Target, ribosomal silencing factor RsfS from Dictyoglomus: MNFLESKEKALRIARIVLEKKAENVIIIDVSQIPGLTDYLVICTGLTNTQRKAIQRSVEEEMEKLGFTPRGIEGREGTGWTLLDYYDLIVHIFSPRAREFYDLESLYENVPKITEF

Starting antibody Fv (heavy chain H:, light chain L:, each numbered sequentially): VH: EVQLVESGGGLVQPGGSLRLSCAASGFTFSFFGMNWVRQAPGKGLEWVGEIRKKSGKWTTHYAESVKGRFTISRDDSKNSLYLQMNSLKTEDTAVYYCARQIRFKLLAPVLGTNDDPWGQGTTVTVSS VL: DIVMTQTPLSLSVTPGQPASISCKSSQSLLNEFGIQFLNWVLQKPGQSPQRLIYEASYRLSGVPDRFSGSGSGTDFTLKISRVEAEDVGVYYCMQSYSPSTFGQGTKLEIK

A model of the two together, with the target as the first chain:
Amino acid sequence: MNFLESKEKALRIARIVLEKKAENVIIIDVSQIPGLTDYLVICTGLTNTQRKAIQRSVEEEMEKLGFTPRGIEGREGTGWTLLDYYDLIVHIFSPRAREFYDLESLYENVPKITEF
Amino acid sequence: EVQLVESGGGLVQPGGSLRLSCAASGFTFSFFGMNWVRQAPGKGLEWVGEIRKKSGKWTTHYAESVKGRFTISRDDSKNSLYLQMNSLKTEDTAVYYCARQIRFKLLAPVLGTNDDPWGQGTTVTVSS
Amino acid sequence: DIVMTQTPLSLSVTPGQPASISCKSSQSLLNEFGIQFLNWVLQKPGQSPQRLIYEASYRLSGVPDRFSGSGSGTDFTLKISRVEAEDVGVYYCMQSYSPSTFGQGTKLEIK
Repeated sequence: MNFLESKEKALRIARIVLEKKAENVIIIDVSQIPGLTDYLVICTGLTNTQRKAIQRSVEEEMEKLGFTPRGIEGREGTGWTLLDYYDLIVHIFSPRAREFYDLESLYENVPKITEF
Repeated sequence: EVQLVESGGGLVQPGGSLRLSCAASGFTFSFFGMNWVRQAPGKGLEWVGEIRKKSGKWTTHYAESVKGRFTISRDDSKNSLYLQMNSLKTEDTAVYYCARQIRFKLLAPVLGTNDDPWGQGTTVTVSS
Repeated sequence: DIVMTQTPLSLSVTPGQPASISCKSSQSLLNEFGIQFLNWVLQKPGQSPQRLIYEASYRLSGVPDRFSGSGSGTDFTLKISRVEAEDVGVYYCMQSYSPSTFGQGTKLEIK
């Protein structure tokens, strides 16, 4: 049985995406606001190839920890991939898609973790 | 429950002014952009304008037919959306609806599935 | 402004039969991220409008699965697989790519 707190999962995934050279990695703590999850990990990959490598690394780490995703969303070439792990959602953006969706503006007054 | 309630409609003469309000409840108002849509008697729907957040700033856009005469604003502390209508014309006669903007499908895992709340409408009559 | 053109402007349908409404836009509604900025809105008699479909093909909450949207770029279709009496009203396509515009509306009636 895997007991890992939502925050610790988010921290581990943030470190994994940084190891893959993701840019502008942040964690948003949404546990106290209305929604379907507790933590968001948001990062940027410059190329489709890098974003796929980031995605694969997140999936491998979560599998080793015994966690299965509820769903994976995003299509090749759209610049956005989402990995839904229930209490944690990982967003992998291209630079243009991150600016367009502007998810961070929605949560600009919500606690963020930028050191991990 | 999610509700939008328009108010402030009435009879006004051409050249006059009127301010419509839209009171929101049952959701976090500051998370959503808003639309104004109108319907002249016996006619179809016409988009009037919007207010939405872009790069942390509330930005407005208007239909050409109302530019320079109508102003959309909001007060998040009062959960209220406003439409200031100046230099009114007879062709502005309509039922005015406020509607909450929906979010992209790809945000559903974060924010849930989309609802489509609209108000009941408020009637503006511009007549001599 | 993007012009939205609907056909037909009126439909009379026997209950249980399918219905189809076409919408054409004067320019593409597809952006670089694969989003189709096309919506379908229904106004039932005496009621406020309600959106049925967004992003060309996704149903809003509570919309029956007999409603389906399809199409890409400039050509879009709303289909009702089996028309019911409650489906009576005026159907609008609406683009949300730039300053929003509606089509003329398609009135659906029961024969």

All structures and outcomes here were computed, not measured in an experiment.

H:F104P/H:P109L left predicted binding essentially unchanged, so the starting design remained the parent. In CDR-H3, H:F104 had rested against target F100 and Y101, whereas proline reached only Y101. H:L109 traded target L82 for E73, and H:S55 lost its backbone hydrogen bond to target D102.

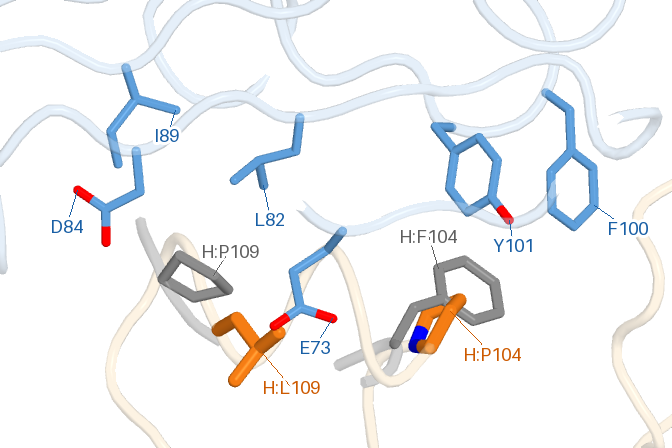
H:F104P/H:P109L near target E73, L82, F100 and Y101, with old side chains gray, new ones orange and target residues blue. Throughout, dashed lines are the polar contacts of just the one model drawn; the discussion ignores those that don't recur across predictions.

H:S55N/H:L106G was predicted to be harmless, but was not kept. Asparagine preserved the CDR-H2 backbone hydrogen bond to target D102. Glycine gave up the leucine's packing against target W80, and H:P109 came away from target L82. The contacts did not explain why these losses were tolerated.

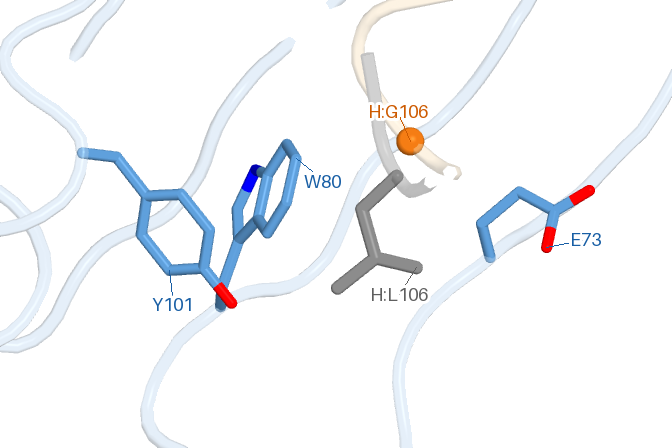
H:L106G beside target E73, W80 and Y101.

With H:K53F/H:S55T, predicted binding was reduced. Phenylalanine lay against target S105 but could not replace the lysine's salt bridge to E108, and threonine lost the backbone hydrogen bond to target D102. Removing polar partners from this acidic patch probably outweighed new packing between H:R103 and target L106.

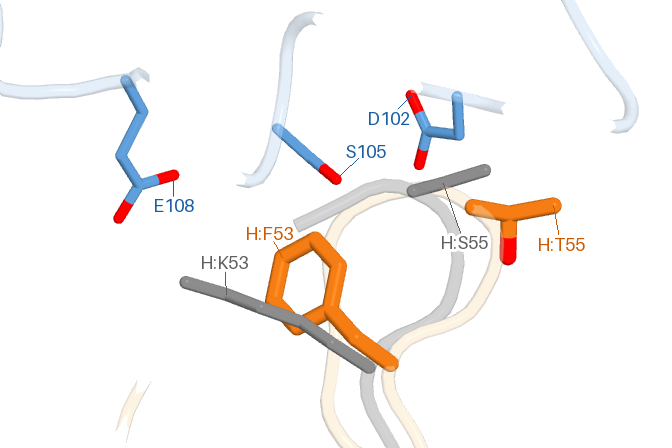
H:K53F/H:S55T with target D102, S105 and E108.

H:G56H/L:N31Y was predicted to be very harmful. In the parent, H:G56 had skirted target D102, S105 and E108, and L:N31 had grazed target F100. The variant could not be placed reliably on the target, so crowding by either new ring was only a possible explanation.

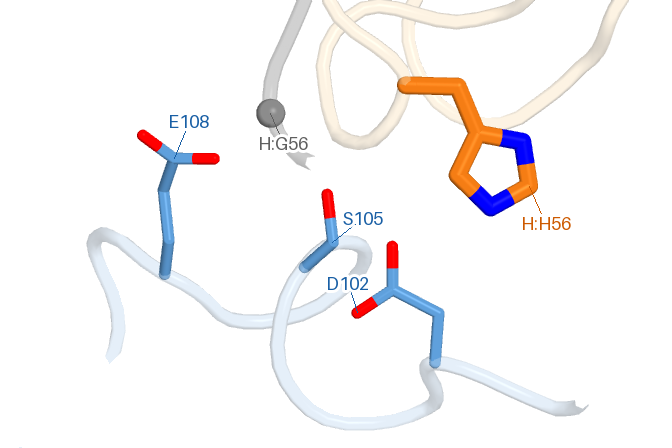
H:G56H near target D102, S105 and E108, with the variant laid onto the parent's pose.

H:F31R/L:N31Q reduced predicted binding. In CDR-H1, H:F31 had covered target I33 and L106, a hydrophobic patch that arginine hardly reached and presumably suited less well. L:Q31 stayed at the fringe of target F100, where L:F37 took over from L:I35.

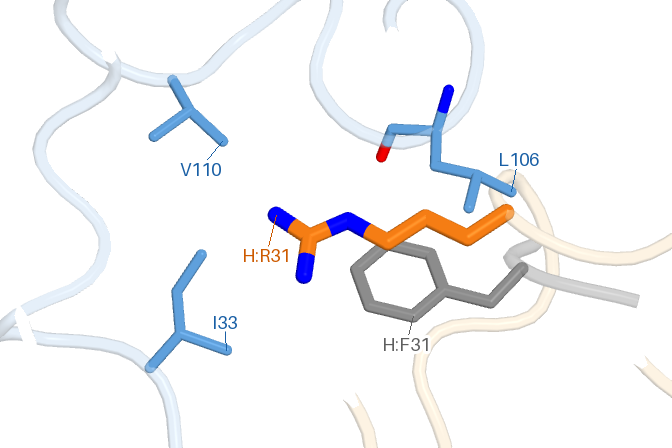
H:F31R beside target I33, L106 and V110.

H:V110T/L:G34E improved predicted binding, and this variant became the parent. H:V110 had sat against target L40 and I89, with a backbone hydrogen bond to L36. Of these, the similarly sized threonine kept L40, while its hydroxyl allowed a hydrogen bond to target H91. In CDR-L1, where glycine had made no lasting contact, L:E34 formed a salt bridge with target R75 and leaned on T78. Either new polar interaction could have supplied the gain.

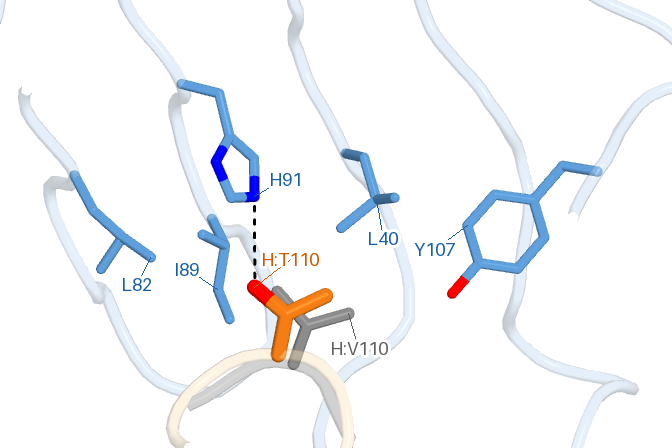
H:V110T among target L40, L82, I89, H91 and Y107.

L:E32M/L:I35L was predicted to be harmful. Methionine still lay along target R96 but lacked the charge for the glutamate's salt bridge. Leucine met target F100 and Y101 just as isoleucine had, making the lost charge pair the likelier cause.

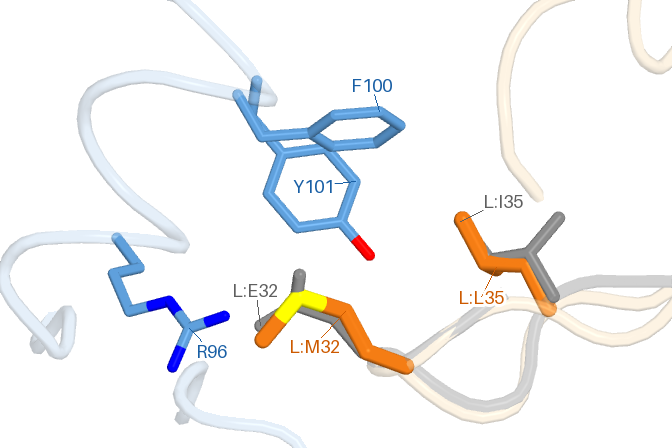
L:E32M/L:I35L with target R96, F100 and Y101.

For H:L107K/L:E32A, predicted binding was sharply reduced. H:L107 had nestled against target W80 and L103, L:E32 had paired with target R96, and neither replacement held a stable contact. The hydrogen bond from H:T110 to target H91 also disappeared, along with packing by H:P109 and H:L111. A charge facing hydrophobic residues may have unsettled CDR-H3, although its effect could not be separated from that of the lost salt bridge.

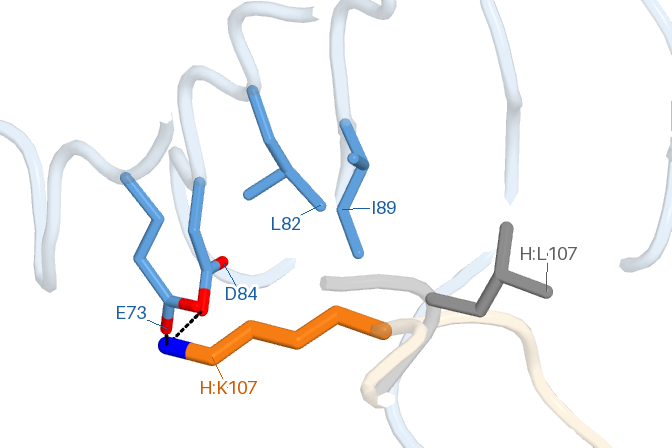
H:L107K near target E73, L82, D84 and I89, with the parent laid onto the variant's pose.

L:F33V greatly reduced predicted binding. The phenylalanine had spanned R96, A97 and F100 on a target helix. Valine met A97, F100 and Y101 but left R96, and neighboring L:E34 lost its salt bridge to target R75. This single replacement suggested that the large ring both covered the helix and positioned CDR-L1.

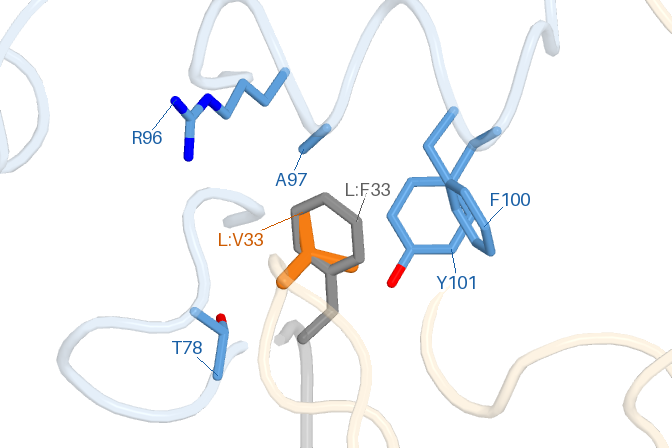
L:F33V against target R96, A97, F100 and Y101.

H:K53I/H:P109N was predicted to be harmful. Isoleucine exchanged the salt bridge to target E108 for packing against S105. Asparagine stayed on target L82, though a polar amide was probably a poor match for that leucine. H:L111 also left target L106, while H:G56 gained a backbone hydrogen bond to target S105.

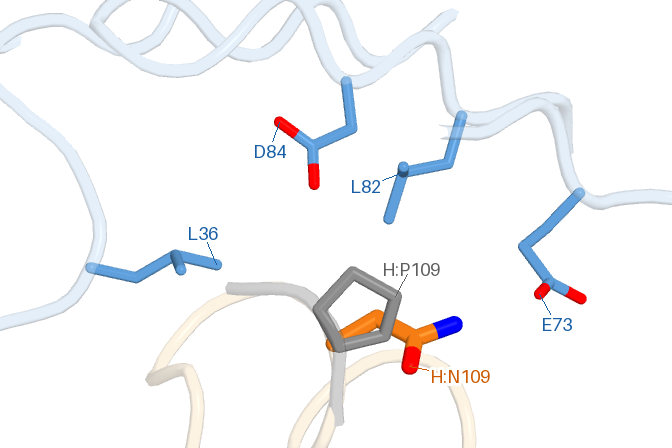
H:P109N near target L36, E73, L82 and D84.

With H:T110A/L:F37Y, predicted binding was reduced. Alanine only brushed the surface around target L40 and could not hydrogen-bond to H91. Both rings at L:37 made just glancing contact with target F100, so loss of the threonine was the more plausible cause.

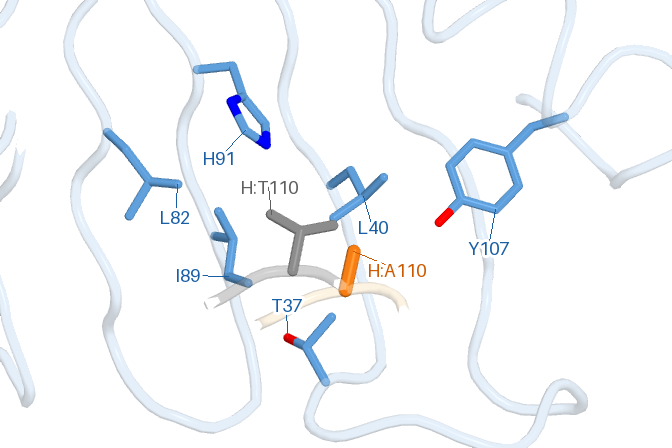
H:T110A among target T37, L40, I89 and H91.

H:G56N/L:Y97F was predicted to be harmful. Neither ring at L:97, in CDR-L3, engaged the target steadily, and H:N56 only grazed target D102. Nearby, H:K53 lost its salt bridge to target E108, and H:S55 swapped its backbone hydrogen bond to target D102 for a different hydrogen bond to the same residue. Glycine may have allowed a loop shape that larger residues disfavored.

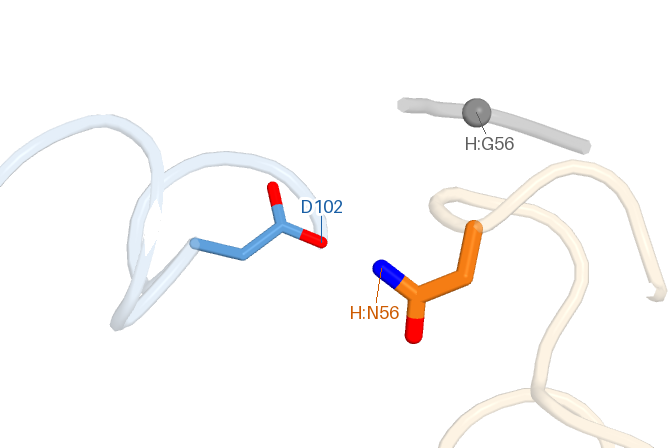
H:G56N beside target D102, with the parent laid onto the variant's pose.

H:P109L on its own was predicted to be helpful and was carried forward. Proline had contacted target L82, whereas leucine reached both L82 and E73 on the target's strands. H:K105 gained a salt bridge to target E73, and H:L106 settled against target H91 and F93, although H:S55, H:L107 and H:L111 gave up contacts. A longer side chain and freer backbone probably let CDR-H3 reseat. The same replacement had brought no gain earlier, but that was alongside H:F104P and in a different parent.

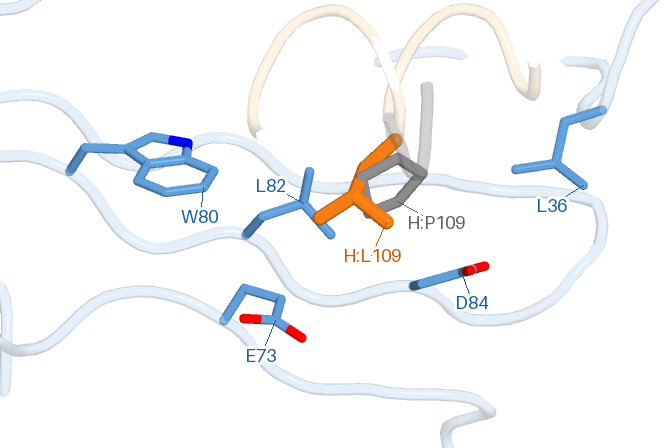
H:P109L with target L36, E73, W80, L82 and D84.

H:I102V reduced predicted binding. Neither side chain had a lasting target contact, and H:S55 even regained its backbone hydrogen bond to target D102. The contacts did not account for the result, though isoleucine may have supported CDR-H3 from within.

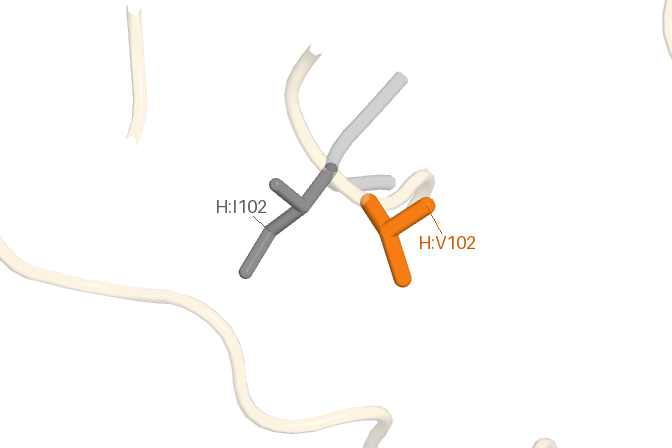
H:I102V, with no target residue close enough to draw.

H:F104P/H:K105R was predicted to be strongly harmful. Arginine preserved the salt bridge to target E73, but proline again kept target Y101 and lost F100. H:L106 shifted from target H91 and F93 to E73, and H:K53 lost a hydrogen bond to the backbone of target S105. Since H:F104P had been tolerated in the first variant, the cost may have come from the arginine or from proline disturbing the reseated loop.

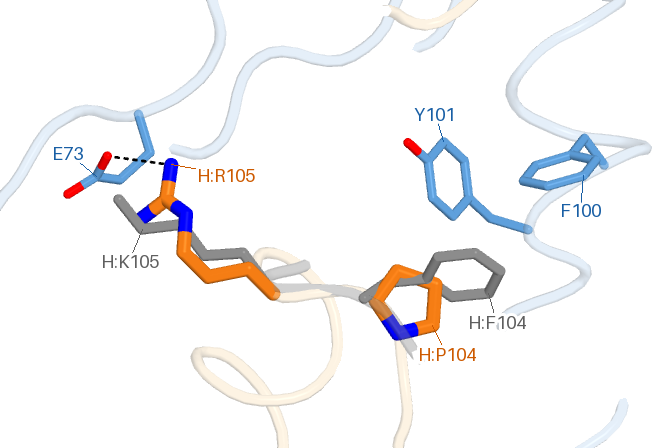
H:F104P/H:K105R near target E73, F100 and Y101.

With H:K53S/L:Y97F, predicted binding was improved, and both replacements were kept. In this parent, H:K53 had lain against target S105 and bonded to its backbone, rather than pairing with E108. Serine only skimmed target L106, but H:K54 now met target S105 and formed the E108 salt bridge. H:S55 packed against target D102 as H:G56 lost its backbone hydrogen bond there. The small serine may have made room for its neighbors. L:F97 still had no steady contact, and neither replacement was tested alone.

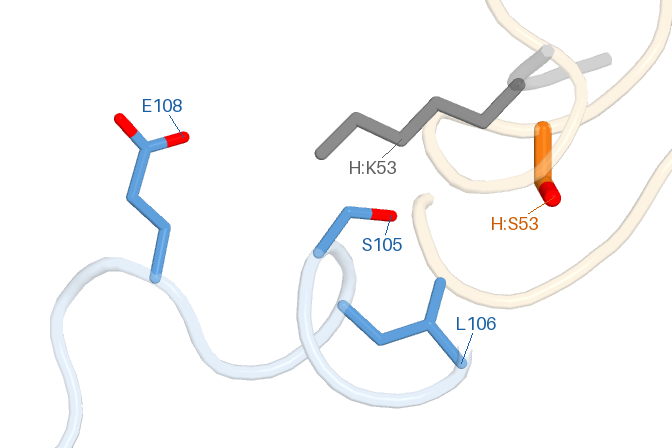
H:K53S beside target S105, L106 and E108.

That variant was the best overall, with predicted binding greatly improved over the start and a confidently modelled interface. It carried H:K53S/H:P109L/H:V110T/L:G34E/L:Y97F.

Final sequence: VH: EVQLVESGGGLVQPGGSLRLSCAASGFTFSFFGMNWVRQAPGKGLEWVGEIRSKSGKWTTHYAESVKGRFTISRDDSKNSLYLQMNSLKTEDTAVYYCARQIRFKLLALTLGTNDDPWGQGTTVTVSS VL: DIVMTQTPLSLSVTPGQPASISCKSSQSLLNEFEIQFLNWVLQKPGQSPQRLIYEASYRLSGVPDRFSGSGSGTDFTLKISRVEAEDVGVYYCMQSFSPSTFGQGTKLEIK

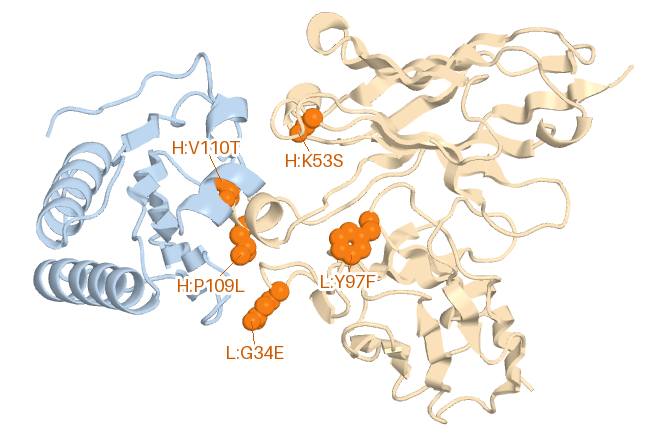
The final complex, with the target pale blue, the binder pale orange and side chains that differ from the start as orange spheres.

The predictions favored hydrophobic packing bordered by complementary charges. Aromatic H:F104 and L:F33, with aliphatic L:I35, covered the target helix around F100 and Y101, while H:F31 covered target I33, L106 and Y107. On the target's strands, leucine at H:109 suited L82 and E73, and a small hydroxyl-bearing residue at H:110 suited L40 and H91. H:L106 lay among target W80, H91 and F93, although an early variant had tolerated glycine there. Acidic L:E32 and L:E34 paired with target R96 and R75, and basic H:K54, H:K57 and H:K105 with target E108, D102 and E73, respectively.

The clearest replacements to avoid were L:F33V and H:I102V, each predicted to be harmful alone. Paired replacements argued less directly against positive charge at H:31 or H:107, an uncharged L:32, alanine at H:110, bulky hydrophobic residues at H:53, larger residues in place of H:G56, and proline at H:104 combined with arginine at H:105.